Designing a nanobody against arsenate reductase 2.2

The starting design is a 120-residue nanobody modelled against arsenate reductase 2.2 from a flowering plant. All structures and binding outcomes here come from computation, and none has been measured.

Target: MARGVSYVSAAQLVPMLRDPRIAVVDVRDEERIYDAHIAGSHHYASDSFGERLPELAQATKGKETLVFHCALSKVRGPSCAQMYLDYLSEADEDSDVKNIMVLERGFNGWELSGRPVCRCKDAPCKGVCS

Starting nanobody: EVQLAESGGGLVEPGGSLRLSCAASGRIDDILRLGWGRQAPGKQRELVATIYILGYTRYVDSVKGRFTISRDNAKNTVYLQMNSLKPEDTAVYYCNAVEFNEGLLLEESWGQGTQVTVSS

Co-folded model of the target and the binder:
């Protein structure tokens, strides 16, 4: 069973993104449309997140770590991460997920620290952004 | 850490209703998950109803349609409306909160509990 929700810094997340068993889940709402994003991240907007839990589970099948974030990771990111942990505890018996994390300071902190961003309009993002 | 104090328990006949209240020591509008758990004699505590900061609710199957969790941020209070009560709902009911702490982990808090007894 996965432990509780913890957070990860942008500096820690950068090397983790090379691991194909890591998924980043972006729960921003309208900001995802306007702003850049982390390459390869899955978009599950917070305002519909609770209805899309089985969809997220299917899309991240085989992943061992999910890293959630919103703009600042103060409200939407942590809440969706906890909601998903609760979902896995009750419904998803086949999950490979061992860690559920929140990107501290969210996308805004990631971008302000100068880390790479993607501006593609693909849904979903294919992770091949410049 | 938030401190939680439950009230509203009591003795009620099968089919009856009770409304539990949970007073929080601080603001609840930034608490990530609020909930109610219960522990019957000889059983493990189970979380039966939750409300997330984003407004979503979850219920275990045994209480769906009968129990409703809600919150009033202005009063720093969480409620559990329990309708159509059954003898198997007899338990100590605990208020629950999950907050993000500075130690990189979500912190879970529980109240002292309030007894609910459903018996004819």
């Amino acid at each position: 069973m996965a432990r509780g929700v913890s957070y990860v810094s942008a500096a820690q997340l950068v090397p983790m993104l090379r691991d194909p068993r890591i998924a980043v889940v972006d729960v921003r709402d309208e900001e995802r449309i306007y702003d850049a994003h982390i390459a390869g991240s899955h978009h599950y907007a917070s305002d519909s997140f609770g209805e899309r839990l089985p969809e997220l589970a299917q899309a991240t099948k085989g992943k061992e770590t999910l890293v959630f974030h919103c703009a600042l990771s103060k409200v939407r990111g942590p809440s969706c991460a906890q909601m998903y942990l609760d979902y896995l505890s009750e419904a998803d018996e086949d999950s490979d997920v061992k860690n559920i994390m929140v990107l501290e300071r969210g996308f805004n902190g990631w971008e302000l620290s100068g880390r790479p961003v993607c501006r593609c309009k693909d849904a979903p993002c294919k992770g091949v952004c410049s | 850490e938030v401190q939680l104090a439950e009230s509203g328990g009591g003795l009620v006949e099968p089919g009856g209703s009770l409304r539990l209240s949970c007073a929080a020591s601080g603001r609840i509008d930034d608490i990530l998950r609020l909930g109610w758990g219960r522990q019957a004699p000889g059983k493990q505590r189970e979380l039966v109803a939750t409300i997330y900061i984003l407004g979503y609710t979850r219920y275990v199957d045994s209480v769906k349609g009968r129990f409703t969790i809600s919150r009033d941020n202005a009063k720093n209070t969480v409620y559990l409306q329990m309708n159509s009560l059954k003898p198997e709902d007899t338990a100590v009911y605990y208020c629950n909160a999950v907050e993000f702490n500075e130690g990189l982990l979500l912190e879970e808090s529980w109240g002292q509990g309030t007894q609910v007894t459903v018996s004819s």

Numbering runs sequentially along each chain, without an antibody scheme. The nanobody's CDR1 and CDR2 loops sit along the target helix running from P78 to E90, while CDR3 reaches across to target V5, S6 and Y7. Each step makes substitutions in the running best, initially this nanobody.

What does Y56E/L106V do?

Result: The predicted effect is strongly negative. In CDR2, Y56 hydrogen-bonds to target E51 and the backbone of S46, D47, F49 and G50, and rests against G50 and M83. In CDR3, L106 touches target V5 and Q82. The variant cannot be placed reliably, but glutamate may be repelled by this acidic patch, and valine has less reach than leucine.

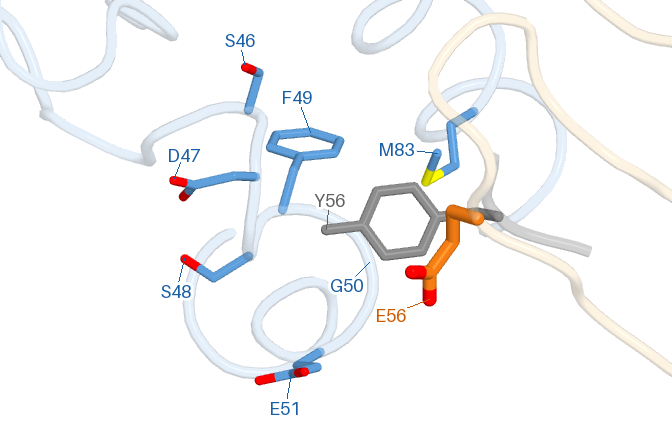
Y56E near target D47, G50, E51 and M83, with the old side chain gray, the new one orange and target residues blue. Here and below, any dashes link polar atoms that lie close in one sampled model; the text counts only contacts that most of the models share.

How does I53M/E102D fare?

Result: It comes out far behind in the prediction. I53 in CDR2 lies against target V75, while E102 in CDR3 has no consistent partner. Both substitutions preserve charge, and without a dependable binding position the contacts do not explain the loss.

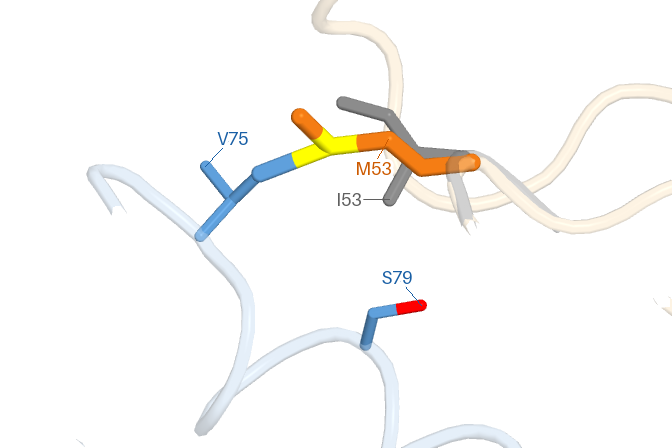
I53M beside target V75 and S79.

What follows from Y52R/V98I?

Result: The modelled interaction gets much weaker. Y52 in CDR2 covers target Q82, M83 and D86 and hydrogen-bonds to D86, while V98 in CDR3 grazes Q82. The new contacts are uncertain. Arginine could pair with an aspartate, but may be a poor replacement for a flat ring lying on a helix.

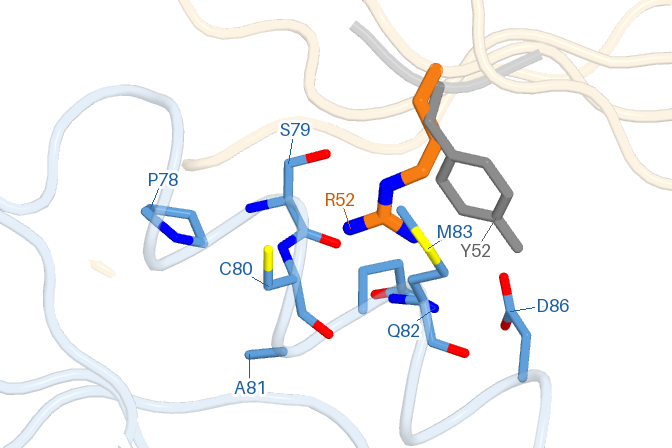
Y52R, overlaid on the earlier design's pose, with target Q82, M83 and D86.

What about Y56H/L105Q?

Result: The predicted effect is negative. No trustworthy placement emerges. Histidine keeps a ring but may be too short for tyrosine's hydrogen bonds around target G50, and glutamine puts a polar group where L105 in CDR3 touches target S6. Either could be responsible.

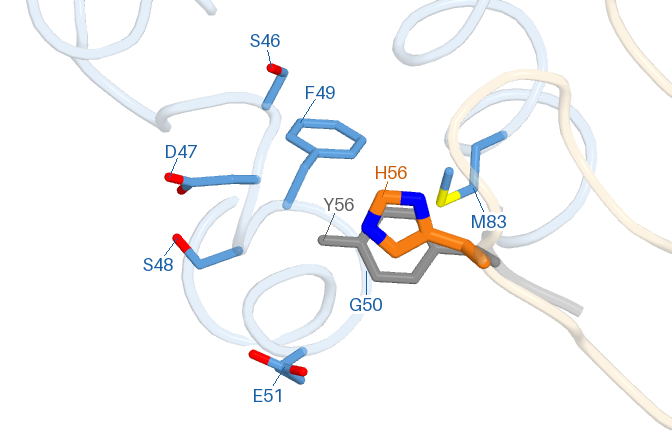
Y56H near target S46 to E51 and M83.

How does I53L/L54V compare?

Result: It falls far behind in the prediction. In CDR2, I53 meets target V75, and L54 meets target R76 and S79. The variant's position is unresolved, but both replacements remain hydrophobic, which suggests that shape matters here.

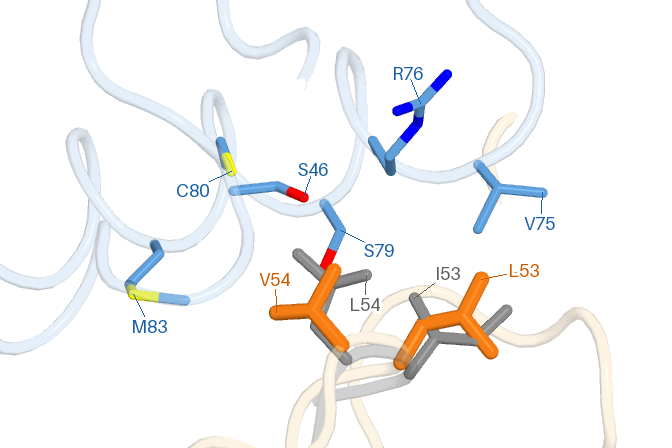
I53L/L54V with target V75, R76 and S79.

What happens with R33H alone?

Result: The modelled interaction becomes much weaker. R33 in CDR1 lies along target Q82 and forms a salt bridge with D86. Histidine is shorter and mostly uncharged, so it probably loses that bridge, though its own contacts cannot be established.

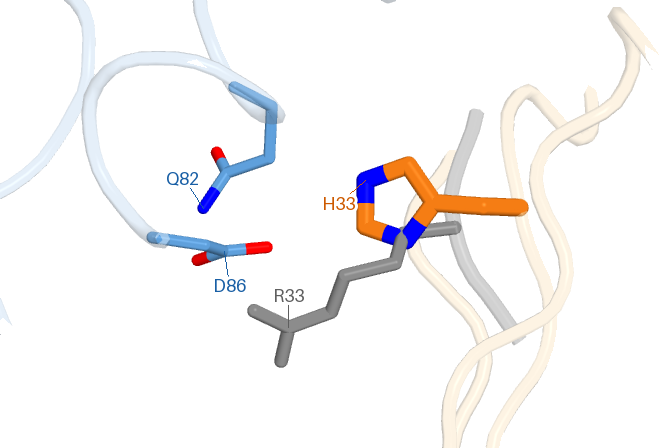
R33H beside target Q82 and D86.

And I53V alone?

Result: It comes out behind in the prediction. Valine keeps isoleucine's branching but removes a carbon from the side chain facing target V75. The variant has no reliable placement, leaving the cause unclear.

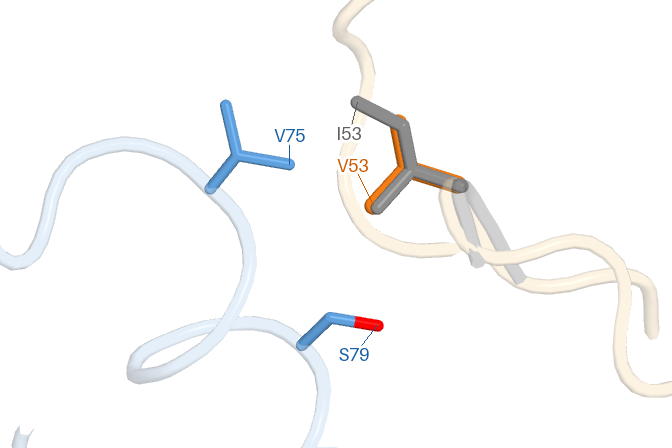
I53V beside target V75 and S79.

What is the effect of Y52F/L104M?

Result: The predicted effect is strongly negative. Phenylalanine lacks the hydroxyl that Y52 offers target D86, and methionine changes the CDR3 side chain resting on target Y7. The missing hydrogen bond is a plausible cause, but the new geometry is uncertain and neither substitution is isolated.

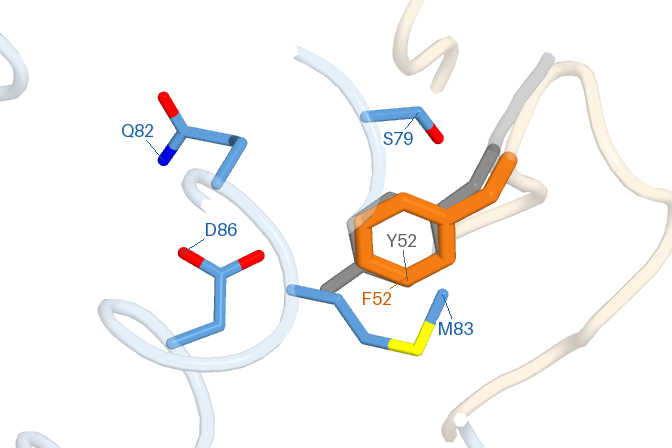
Y52F with target Q82, M83 and D86.

How does Y52L perform?

Result: The modelled interaction gets far weaker. The variant finds no dependable position. Leucine offers neither a ring for target Q82 and M83 nor a hydroxyl for D86, suggesting that hydrophobicity alone is insufficient here.

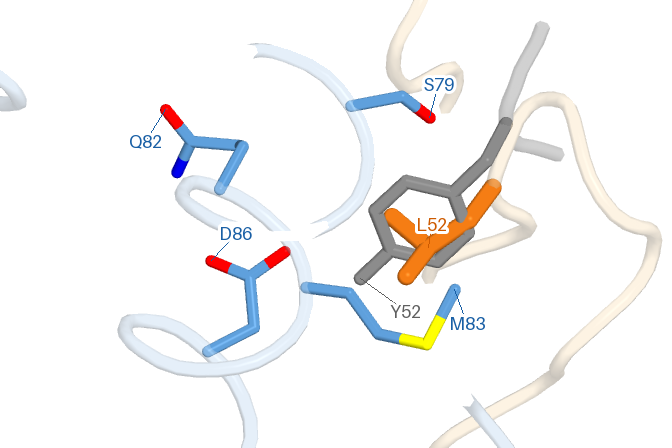
Y52L with target Q82, M83 and D86.

What does L54W/F100M bring?

Result: It lands far behind in the prediction. Tryptophan may crowd the space L54 occupies beside target R76 and S79. Methionine replaces the CDR3 ring lying on target Y7 and P78. With the new contacts unresolved, the two effects cannot be separated.

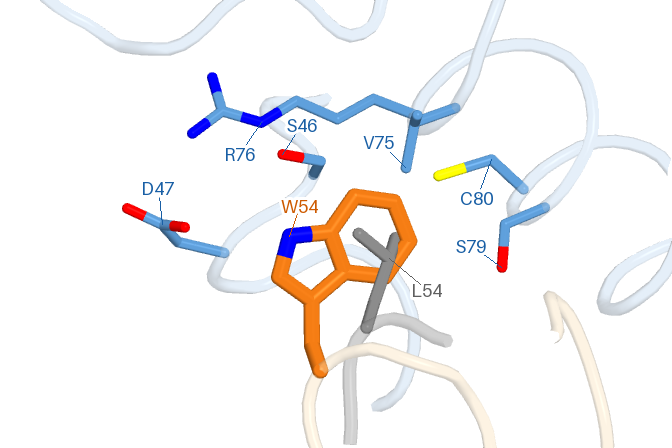
L54W near target R76, S79 and C80.

What about R33Y/L104I?

Result: The predicted effect is large and negative. Tyrosine cannot reproduce the salt bridge to target D86, and isoleucine alters the branching next to target Y7. The placement is uncertain, but the loss agrees with R33H in suggesting that the charge matters.

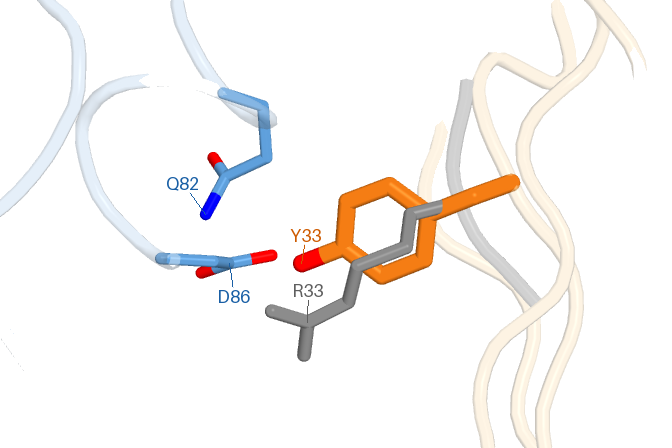
R33Y beside target Q82 and D86.

How does I53V/L54M fare?

Result: The modelled interaction gets much stronger, and this becomes the running best. V53 keeps target V75 and adds both packing and a backbone hydrogen bond with S79. M54 gives up target R76, retains S79 and reaches C80 and M83. Nanobody L32 also gains packing and a backbone hydrogen bond with target S79. Meanwhile, nanobody Y56 settles against target E51 and loses its bonds to the backbone of S46, D47 and F49.

Since I53V alone is unfavorable, the gain seems to need methionine, either itself or in combination. Its flexible, unbranched chain may let the loops sit closer to the helix.

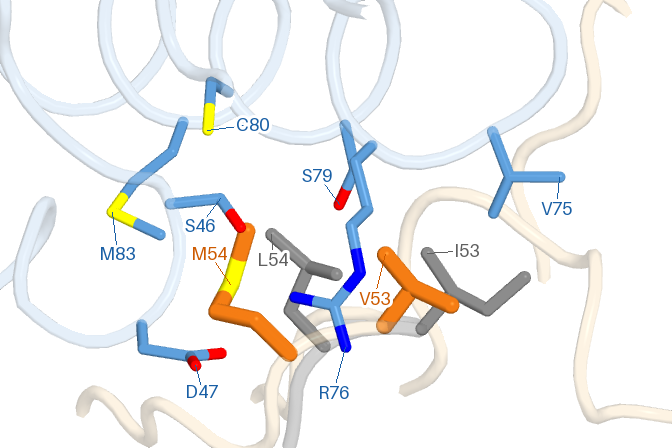
I53V/L54M with target V75, S79, C80 and M83.

What does E99D/L106Y do to this design?

Result: The predicted effect is positive, and both substitutions are carried forward. In the running best, L106 only brushes target V5 and Q82, whereas Y106 lies against G4, V5 and Q82 and hydrogen-bonds to Q82. Nanobody D30 also gains contact with target V75. CDR3 position 99 has no steady partner before or after, so the larger tyrosine is the likelier contributor, though it is not tested alone.

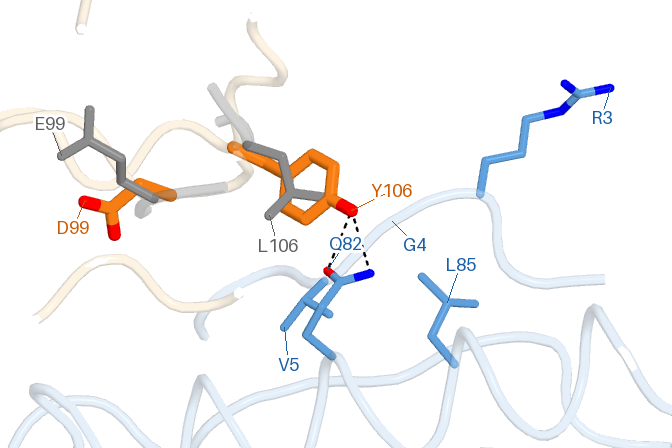
E99D/L106Y with target G4, V5 and Q82.

What follows from L32W/R33T?

Result: It comes out far behind in the prediction and is not kept. In CDR1, W32 preserves leucine's contacts with target P78 and S79, adding Y7 and a hydrogen bond to the K74 backbone. T33, however, loses the salt bridge to target D86 and only skims R3 and Q82. The nanobody shifts, and its D30, V53 and F100 lose packing against target V75, S79 and V5, respectively. The lost bridge and the shift probably outweigh tryptophan's additions.

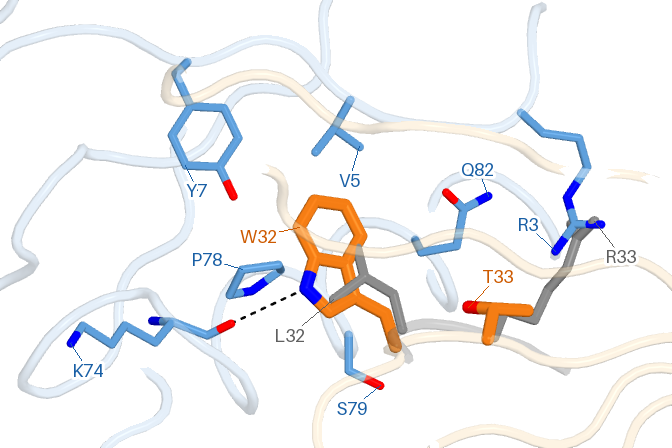
L32W/R33T with target Y7, K74, P78, S79 and Q82.

What happens with F100V?

Result: It comes out ahead in the prediction and joins the running best. F100 touches target V5, Y7 and P78, while V100 keeps only Y7. Nanobody Y106 trades its hydrogen bond to target Q82 for one to the backbone of P78, and also leans on that proline. Nanobody L32 gains target V75, while M54 loses target S79 and C80. The smaller side chain may leave room for its neighbors to fit better.

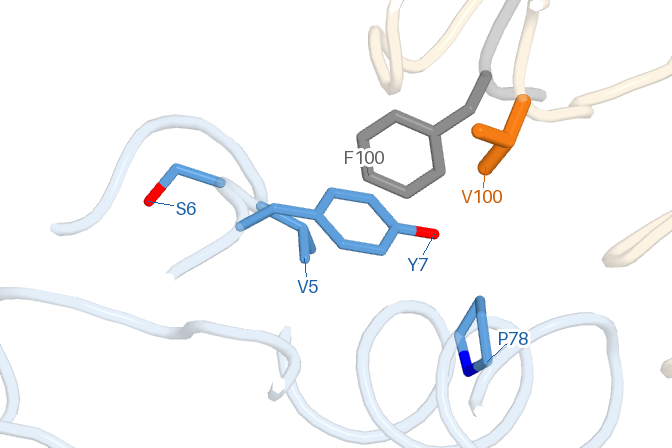
F100V near target V5, Y7 and P78.

The best design overall carries I53V/L54M/E99D/F100V/L106Y. It comes out far ahead of the start in the prediction, with a confidently modelled interface.

Final nanobody: EVQLAESGGGLVEPGGSLRLSCAASGRIDDILRLGWGRQAPGKQRELVATIYVMGYTRYVDSVKGRFTISRDNAKNTVYLQMNSLKPEDTAVYYCNAVDVNEGLLYEESWGQGTQVTVSS

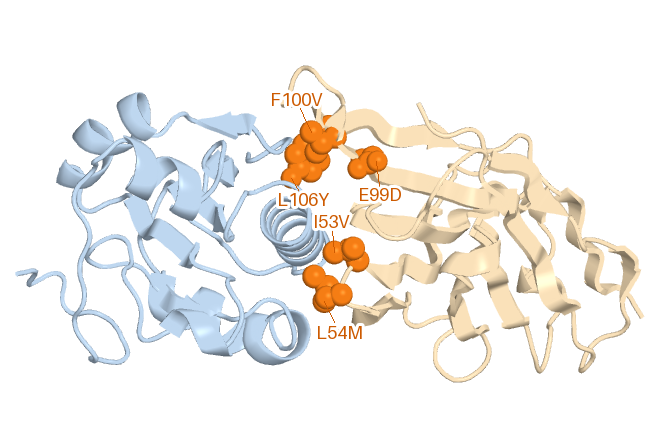
The final complex, with the target pale blue, the nanobody pale orange and side chains that differ from the start as orange spheres.

What does this target want from a binder? Along its helix, the predictions favor nanobody arginines at 33 and 58, paired with target D86 and E90, although position 58 is never varied. They favor tyrosine at 52, covering target Q82 and M83 and bonding to D86, and at 56, against target G50 and E51. Nanobody L32 and V53 supply hydrophobic contact with target V75 and backbone bonds to S79, with V53 favored alongside a flexible M54. Around target Y7 and P78, the preferred CDR3 combines a small V100 with L104 and an aromatic Y106.

The predictions argue against replacing nanobody R33, Y52 or Y56 and, less certainly, against tryptophan at 32 or 54. They also favor judging neighboring positions together, since a substitution that falls behind alone can belong to a pair that comes out well ahead.